Designing a minibinder against a thioredoxin

The target is thioredoxin from Tritrichomonadida: MSHPENVLVLPANTQPAAFKDLVQAEAGLVLVDFFATWCPPCQRLVAEIPNLAGEYPKVKFIKVNVEENEAVASQFNVSSIPHVSFLKAGDGQPQVLETIVGFNLAKIKQTLQSLS

The starting binder is: SFEGLSREEQFEVLEAIVYSNTYQLRKIKRKAQRELAAKGGRSAVDQAIIETADRLIAELEALVQ

Computed backbone of the complex, before any changes:
């Protein structure tokens, strides 16, 4: 099954400035999932993203492997995973609307419904 | 309190603690690996950091298996 159109896997070693530009280019809500492949609760969340993306086609989902994108993870002060940031384009830089740490699918769905 | 949470919520708390700590330990390990490589593989301290981090990660992850 191919990726939904609104899901992006962030390339390795994406610079923080380039990531900012990606978010600033989006008209709507952006959900960023910070994960690692060795992290079971992260992988459970990653497995849910296609269904969420189908349910919320106007939301952009960006998957960020923290080991491949240490600089972006540091910019967002990621200290535990999974880490989900809800963003939108702001004045000059992305605005963080909500952060959810840990695998909490119910709260993620609630936040998607509230913010999208 | 922890004891007042459902079993599912208790597991979520344990996972959050375990993977927060193993995430930090993996960062420490990765820094030590870079230091060891920069020193041509000749650093007993950096090697010990790597080995200790691996042991602690395994011990922590066993708590949620």
């Amino acid at each position: 099954m191919s990726h939904p159109e609104n899901v992006l896997v962030l390339p390795a070693n994406t610079q923080p400035a380039a990531f900012k530009d990606l978010v600033q280019a989006e008209a709507g809500l952006v959900l960023v999932d910070f994960f690692a492949t060795w992290c079971p609760p992260c992988q459970r969340l990653v497995a849910e993203i296609p269904n969420l993306a189908g349910e919320y086609p106007k939301v952009k989902f960006i998957k960020v492997n923290v080991e491949e994108n240490e600089a972006v993870a540091s910019q967002f002060n990621v200290s535990s995973i999974p880490h989900v940031s809800f963003l939108k384009a702001g004045d000059g830089q992305p605005q963080v609307l909500e952060t959810i740490v840990g695998f909490n699918l119910a709260k993620i769905k609630q936040t998607l419904q509230s913010l999208s | 309190s922890f004891e007042g949470l459902s079993r599912e919520e208790q597991f979520e708390v344990l996972e959050a603690i375990v993977y927060s700590n193993t995430y930090q330990l993996r960062k420490i390990k990765r820094k030590a690996q870079r230091e060891l490589a920069a020193k041509g593989g000749r650093s007993a301290v950096d090697q010990a950091i790597i080995e200790t981090a691996d042991r602690l990660i395994a011990e922590l992850e066993a708590l949620v298996q």

All structures here are models, so read every effect on binding as a prediction rather than a measurement.

1. What happens when F11→D and E15→L are made together in the binder's first helix? Result: The variant ranks worse, and the starting design remains the parent sequence. Binder E15 lies against target P41 and forms a salt bridge with target R44, which binder F11 only grazes. Leucine cannot make that salt bridge, but the variant has no reliable modeled placement, and either mutation could be responsible.

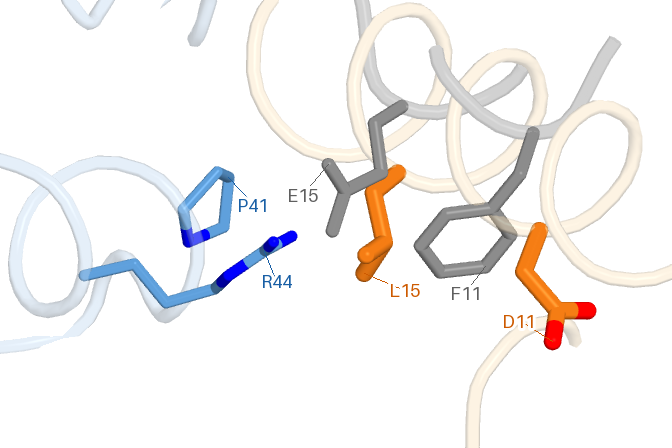
F11→D and E15→L near target P41 and R44, with old side chains in gray, new ones in orange and target residues in blue. The close-ups each come from a single predicted structure, whose polar contacts are dashed; some don't hold up in repeat predictions, and the text doesn't count them.

2. How does Y23→R, further along the same helix, affect the binder? Result: Computed binding goes down, and the mutation is dropped. The binder's tyrosine nestles among target W38, V66, V78, S79 and I81, a largely nonpolar group. With arginine, the model finds no convincing way to dock the binder. A flexible, charged side chain is probably a poor substitute for an aromatic ring here.

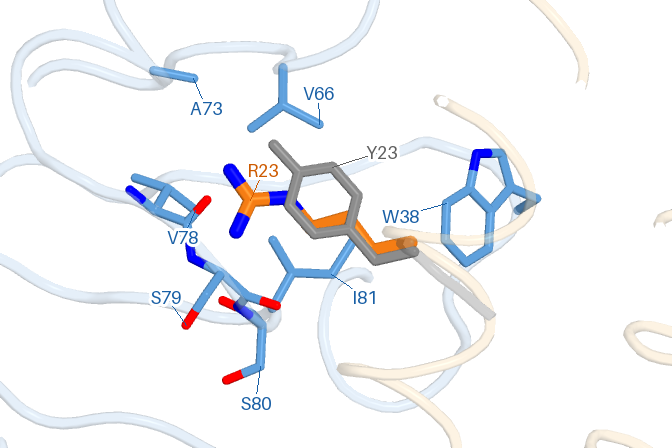
Y23→R, laid onto the parent's pose, among target residues including W38, V66, V78 and I81.

3. What does Q10→R do, early in the first helix? Result: The ranking is about the same, and the parent sequence stays. Neither side chain keeps a contact with the target, which may be why the added charge matters little. Elsewhere, binder Y19 picks up a contact with target W38, without any evident benefit.

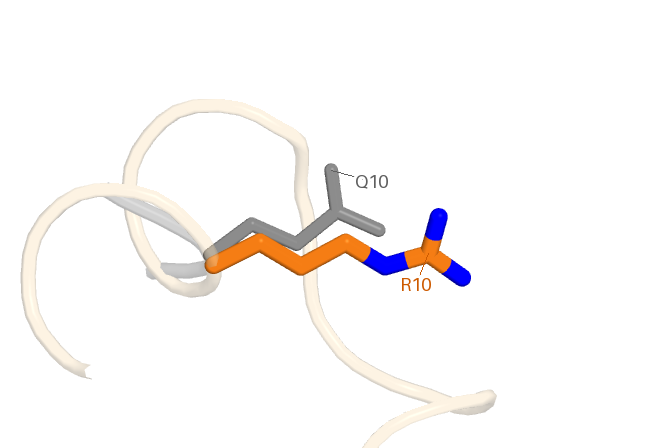
Q10→R, with no target residue close enough to be drawn.

4. Does shortening an acidic side chain with E12→D make a difference? Result: Predicted affinity is essentially unchanged, and E12 stays. The binder's glutamate brushes target F103, while the aspartate brushes target R44 instead. The charge is preserved, and a slight contact is exchanged for another.

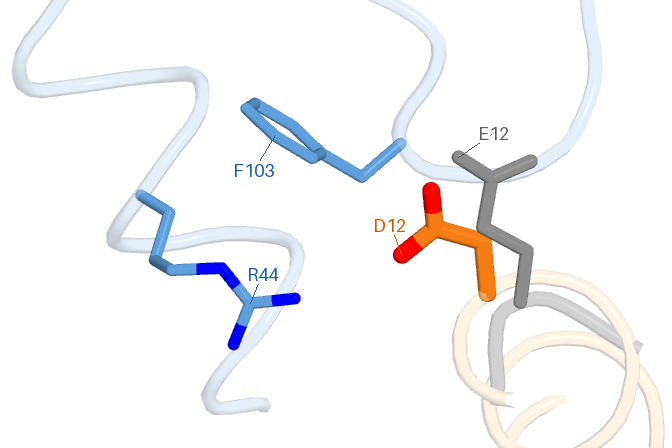
E12→D beside target R44 and F103.

5. What is the effect of combining E12→K with E15→F? Result: The pair is predicted to be harmful and is discarded. The binder loses two negative charges near target R44, including its salt-bridge partner E15, and gains a positive one. Repulsion is a plausible cause, as is the bulk of phenylalanine next to target P41, but the variant's position on the target is too uncertain to tell.

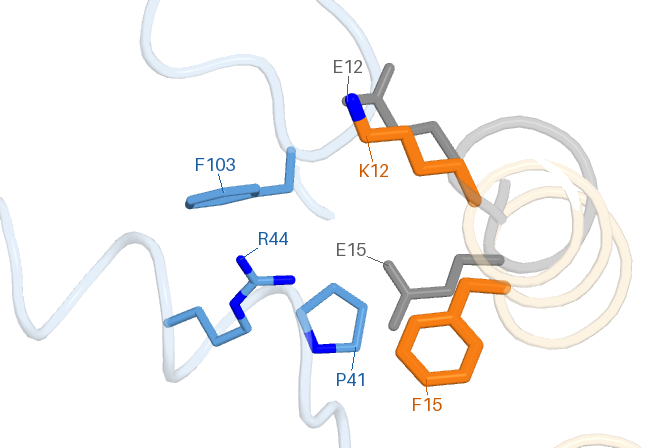
E12→K and E15→F near target P41, R44 and F103.

6. How does the binder respond to A16→F in its first helix? Result: Computed binding goes up sharply, and this variant becomes the parent sequence. Alanine makes no lasting contact, whereas phenylalanine reaches target S80, V101 and G102. The ring appears to cover a patch that a methyl group leaves unused. Nearby, binder Y19 and T22 gain contacts with target W38, and binder S20 gains a hydrogen bond to target S80, suggesting that the whole helix sits more snugly.

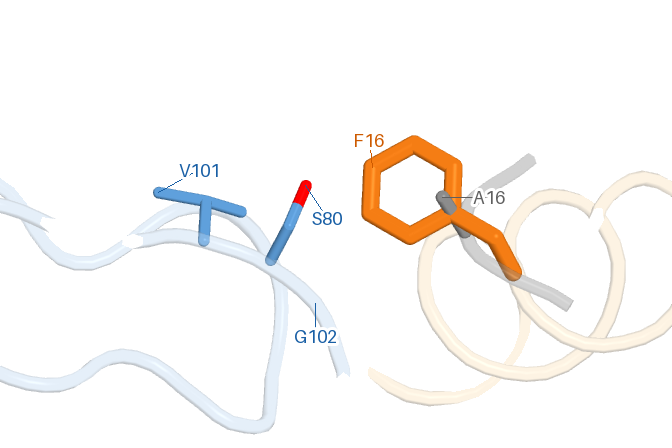
A16→F with target S80, V101 and G102.

7. What follows from Y19→G, one helical turn further on? Result: Predicted affinity is much lower, so Y19 is retained. This binder tyrosine rests on target W38, P40 and P41, whose rings offer good packing for an aromatic side chain. Glycine removes that packing and also tends to destabilize helices. Both effects could help explain why no dependable complex emerges.

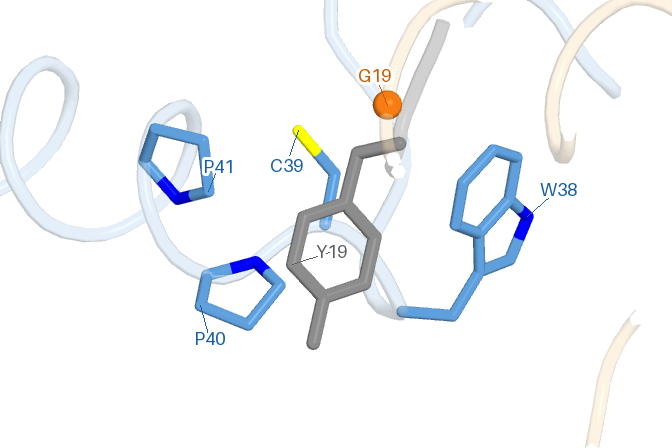
Y19→G beside target W38, C39, P40 and P41.

8. How do E15→Y and S20→A fare together? Result: This variant ranks far worse and is set aside. In the parent, binder E15 touches target P41 and pairs with R44, while binder S20 touches target S80 and hydrogen-bonds to it. The replacements can make neither the salt bridge nor a side-chain hydrogen bond from position 20. The docking becomes uncertain, and the separate costs are unknown.

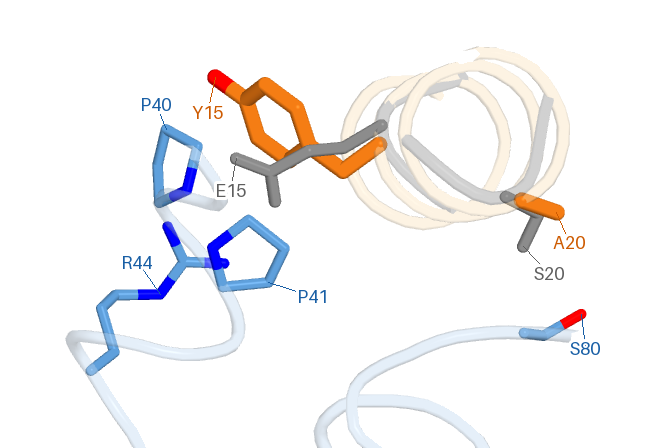
E15→Y and S20→A, laid onto the parent's pose, with target P40, P41, R44 and S80.

9. What comes of pairing F16→Y with Y23→K? Result: Computed binding falls steeply, and neither mutation is kept. The first adds a hydroxyl to the binder ring lying on target S80, V101 and G102. The second puts a charge where tyrosine meets target W38, V66, V78 and I81. The loss of a credible docking arrangement echoes Y23→R, which makes lysine a suspect, but F16→Y cannot be judged separately.

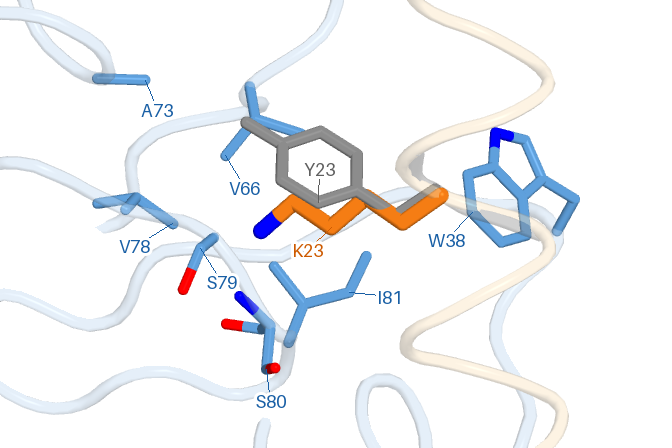
Y23→K, laid onto the parent's pose, among target residues including W38, V66, V78 and I81.

10. Where do E15→K and Y19→H leave the design? Result: Together they are predicted to be very harmful, and the parent sequence stands. Lysine reverses the binder's charge beside target R44, and histidine offers target W38, P40 and P41 a smaller, more polar ring. Either might account for the model's failure to place this variant with confidence.

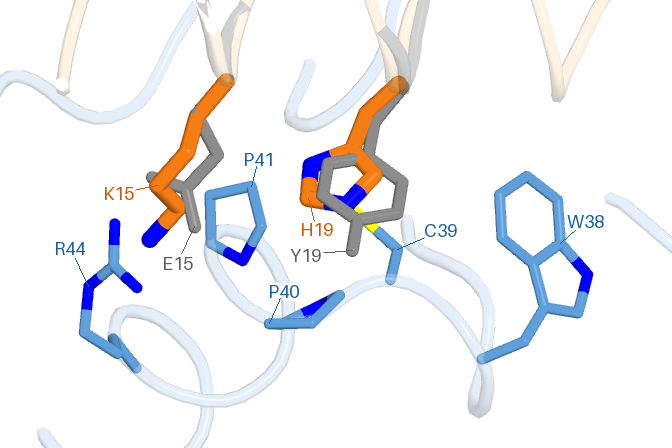
E15→K and Y19→H, laid onto the parent's pose, near target W38, P40, P41 and R44.

11. What does R30→W change, late in the first helix? Result: Predicted affinity is far lower, and arginine stays. Binder R30 forms salt bridges with target E67 and E70. Tryptophan touches both glutamates but cannot balance their charge. The binder also loses its R26 salt bridge to target E67 and its T22 contact with target W38. This acidic patch seems to need charge pairing more than extra surface.

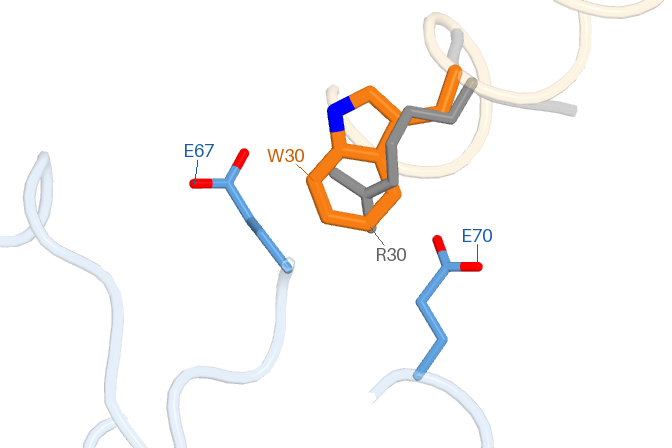
R30→W facing target E67 and E70.

12. How does a change of aromatic ring, Y23→W, play out? Result: The variant ranks much worse and is not carried forward. Tryptophan touches the same target residues as tyrosine: W38, V66, V78, S79, S80 and I81. The losses lie elsewhere, as binder T22 leaves target W38, and binder R26 and R34 lose their salt bridges to target E67 and E70, respectively. The larger ring may shift the helix enough to disturb its neighbors.

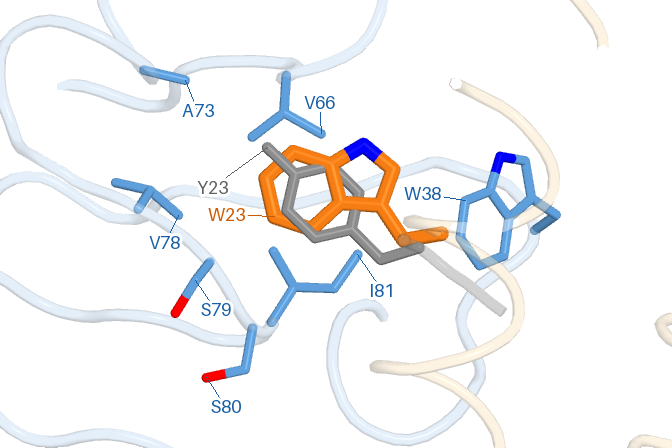
Y23→W among target residues including W38, V66, V78 and I81.

13. What about T22→I, at the neighboring binder position? Result: Predicted affinity is higher, making this the new parent sequence. Both side chains touch target W38, but isoleucine replaces threonine's hydroxyl with hydrocarbon, which probably suits the broad indole ring better. Binder Y19 also gains a contact with target C39, while the hydrogen bond from binder S20 to target S80 disappears.

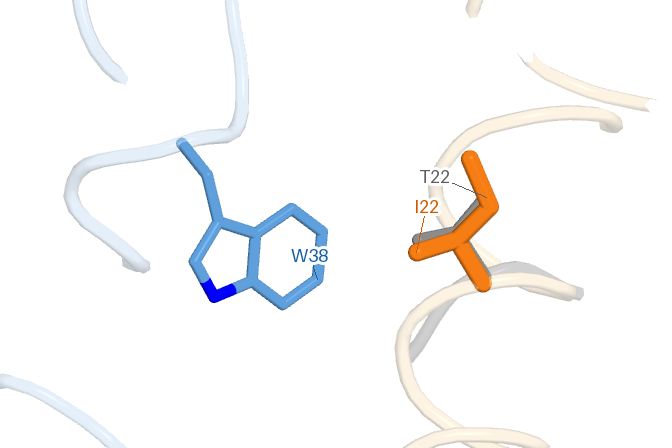
T22→I next to target W38.

14. What happens with E15→Q and N21→S in combination? Result: Computed binding goes up, and both mutations enter the parent sequence. Binder Q15 keeps the contact with target P41 but gives up the salt bridge to R44. Binder E12 now pairs with that arginine and also settles against target F103. Position 21 has no steady contact before or after. The change of salt-bridge partner may explain the gain, but neither mutation is tested alone, so the credit belongs to the pair.

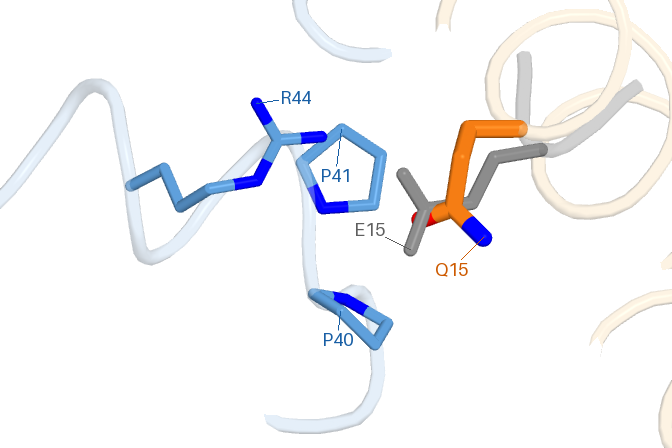
E15→Q near target P40, P41 and R44.

15. How does R26→W in the first helix compare with this parent? Result: It ranks worse, so R26 remains. The binder's arginine both leans on target W38 and forms a salt bridge with target E67. Tryptophan touches W38, E67 and E70 but carries no charge. Binder K27 gains a hydrogen bond to the backbone of target V78, while binder S20 loses one to the backbone of target I81. As at position 30, added bulk apparently fails to make up for lost charge pairing.

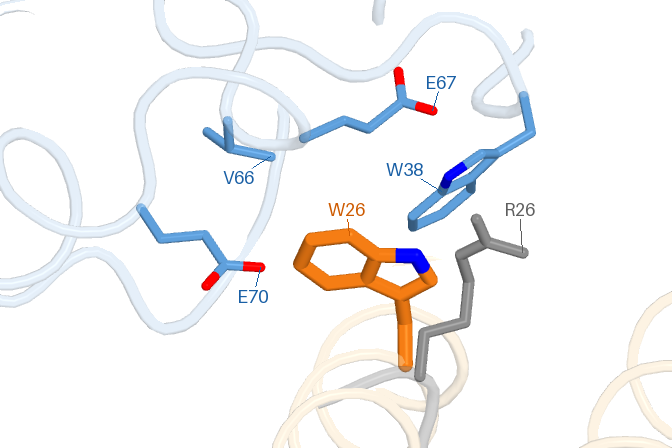
R26→W with target W38, V66, E67 and E70.

16. Does A53→V, in the binder's second helix, alter the picture? Result: The mutation is predicted to be harmless but brings no clear gain, and it is not adopted. Neither residue has a sustained contact with the target. A hydrogen bond appears between binder Q15 and target R44, far from the mutation and with no obvious link to it.

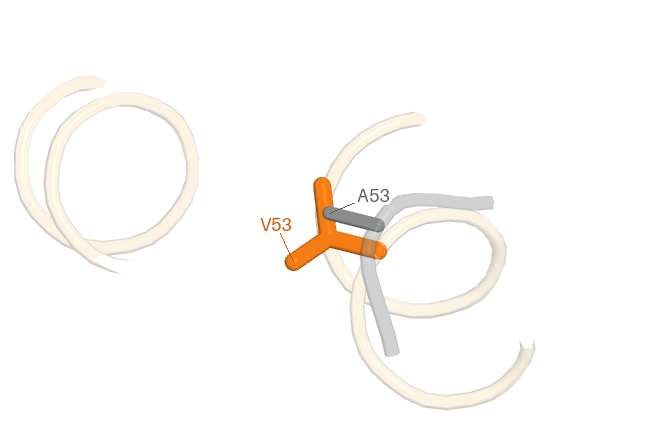
A53→V, with no target residue near enough to show.

17. What does the charge reversal R55→E do in that same helix? Result: Computed binding stays about level, and the parent sequence is unchanged. Binder position 55 makes no steady target contact with either charge, which likely explains its tolerance.

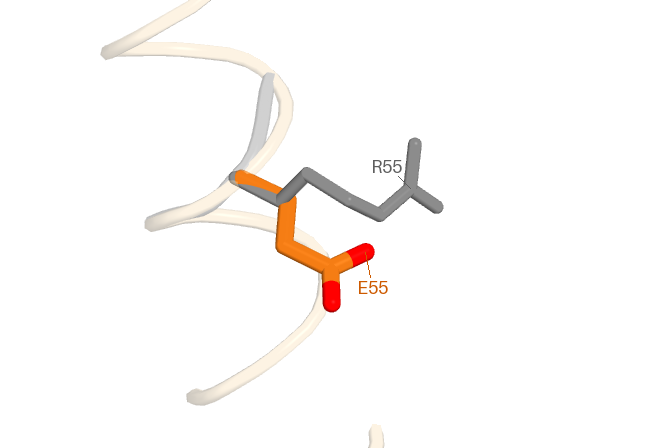
R55→E, with no target residue within drawing range.

18. Back in the first helix, what is the effect of F11→Y? Result: The variant ranks about the same, and F11 stays. Either binder ring only skims target R44, and the added hydroxyl finds no lasting partner on the target.

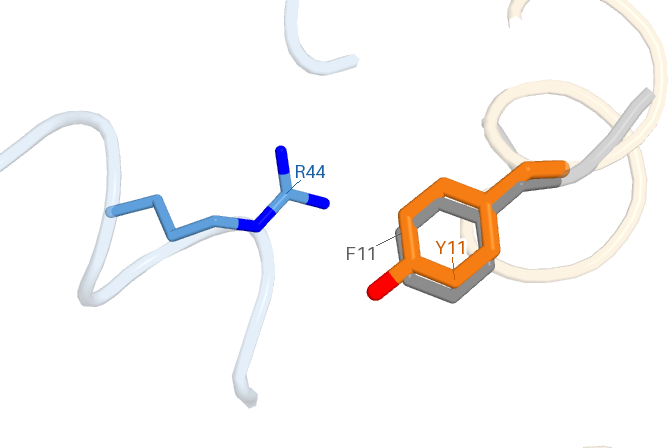
F11→Y near target R44.

19. How do F16→S and Y23→W behave together? Result: Predicted affinity is lower, and both are rejected. Binder S16 makes a hydrogen bond to the backbone of target I81 but gives up phenylalanine's packing against S80, I81, V101 and G102. Binder W23 keeps tyrosine's contacts, while binder Q24 loses its hydrogen bond to the backbone of target S79. The single mutations in variants 6 and 12 suggest that both changes could cost something, though their shares cannot be separated here.

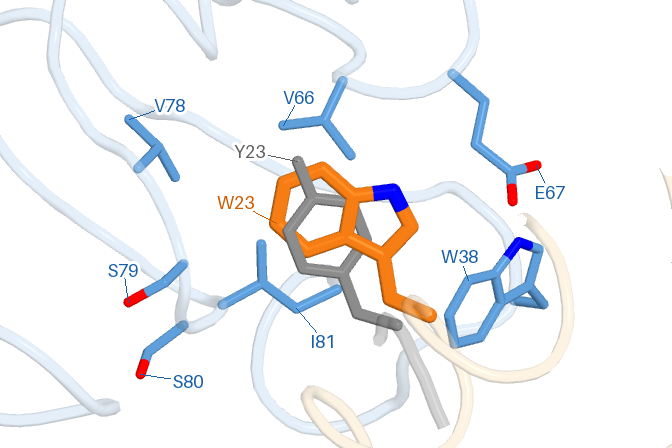
Y23→W among target residues including W38, V66, S79 and I81.

The best design overall is variant 14, which carries E15→Q, A16→F, N21→S and T22→I. It ranks far better than the start and has a confidently predicted interface.

Its sequence is: SFEGLSREEQFEVLQFIVYSSIYQLRKIKRKAQRELAAKGGRSAVDQAIIETADRLIAELEALVQ

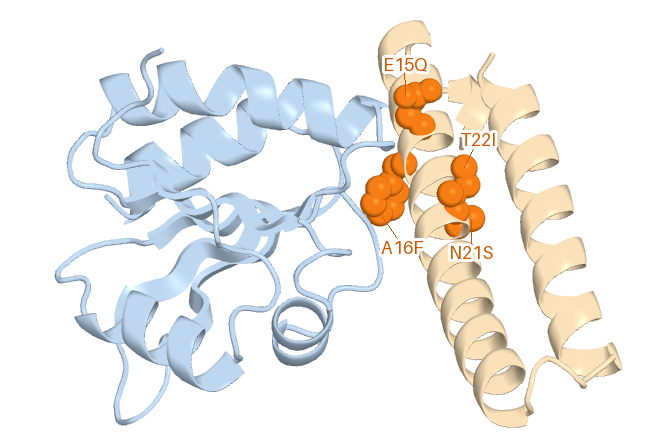
The whole final complex, with the target in pale blue, the binder in pale orange and side chains that differ from the start as orange spheres.

For this target, the predictions favor a helix with three aromatic anchors. Binder F16 covers target S80, I81, V101 and G102 and gives the clearest gain. Binder Y19 lies across target W38 through P41, and binder Y23 fits among target W38, V66, V78, S79 and I81. Nonpolar I22 adds to the packing around target W38, while binder S20 and Q24 hydrogen-bond to the target backbone at I81 and S79.

At the ends of this patch, the models favor complementary charges: binder E12 opposite target R44, and binder R26 and R30 opposite target E67 and E70. Position 15 accommodates glutamate or glutamine beside target P41. Variants with leucine, an aromatic ring or lysine there all rank worse, though each carries a second mutation.

The predictions argue against a small residue at binder position 16, glycine at 19, a positive charge or tryptophan at 23, and tryptophan in place of R26 or R30. The changes tried singly at positions 10, 11, 53 and 55, which have little or no contact with the target, leave computed binding about where it was.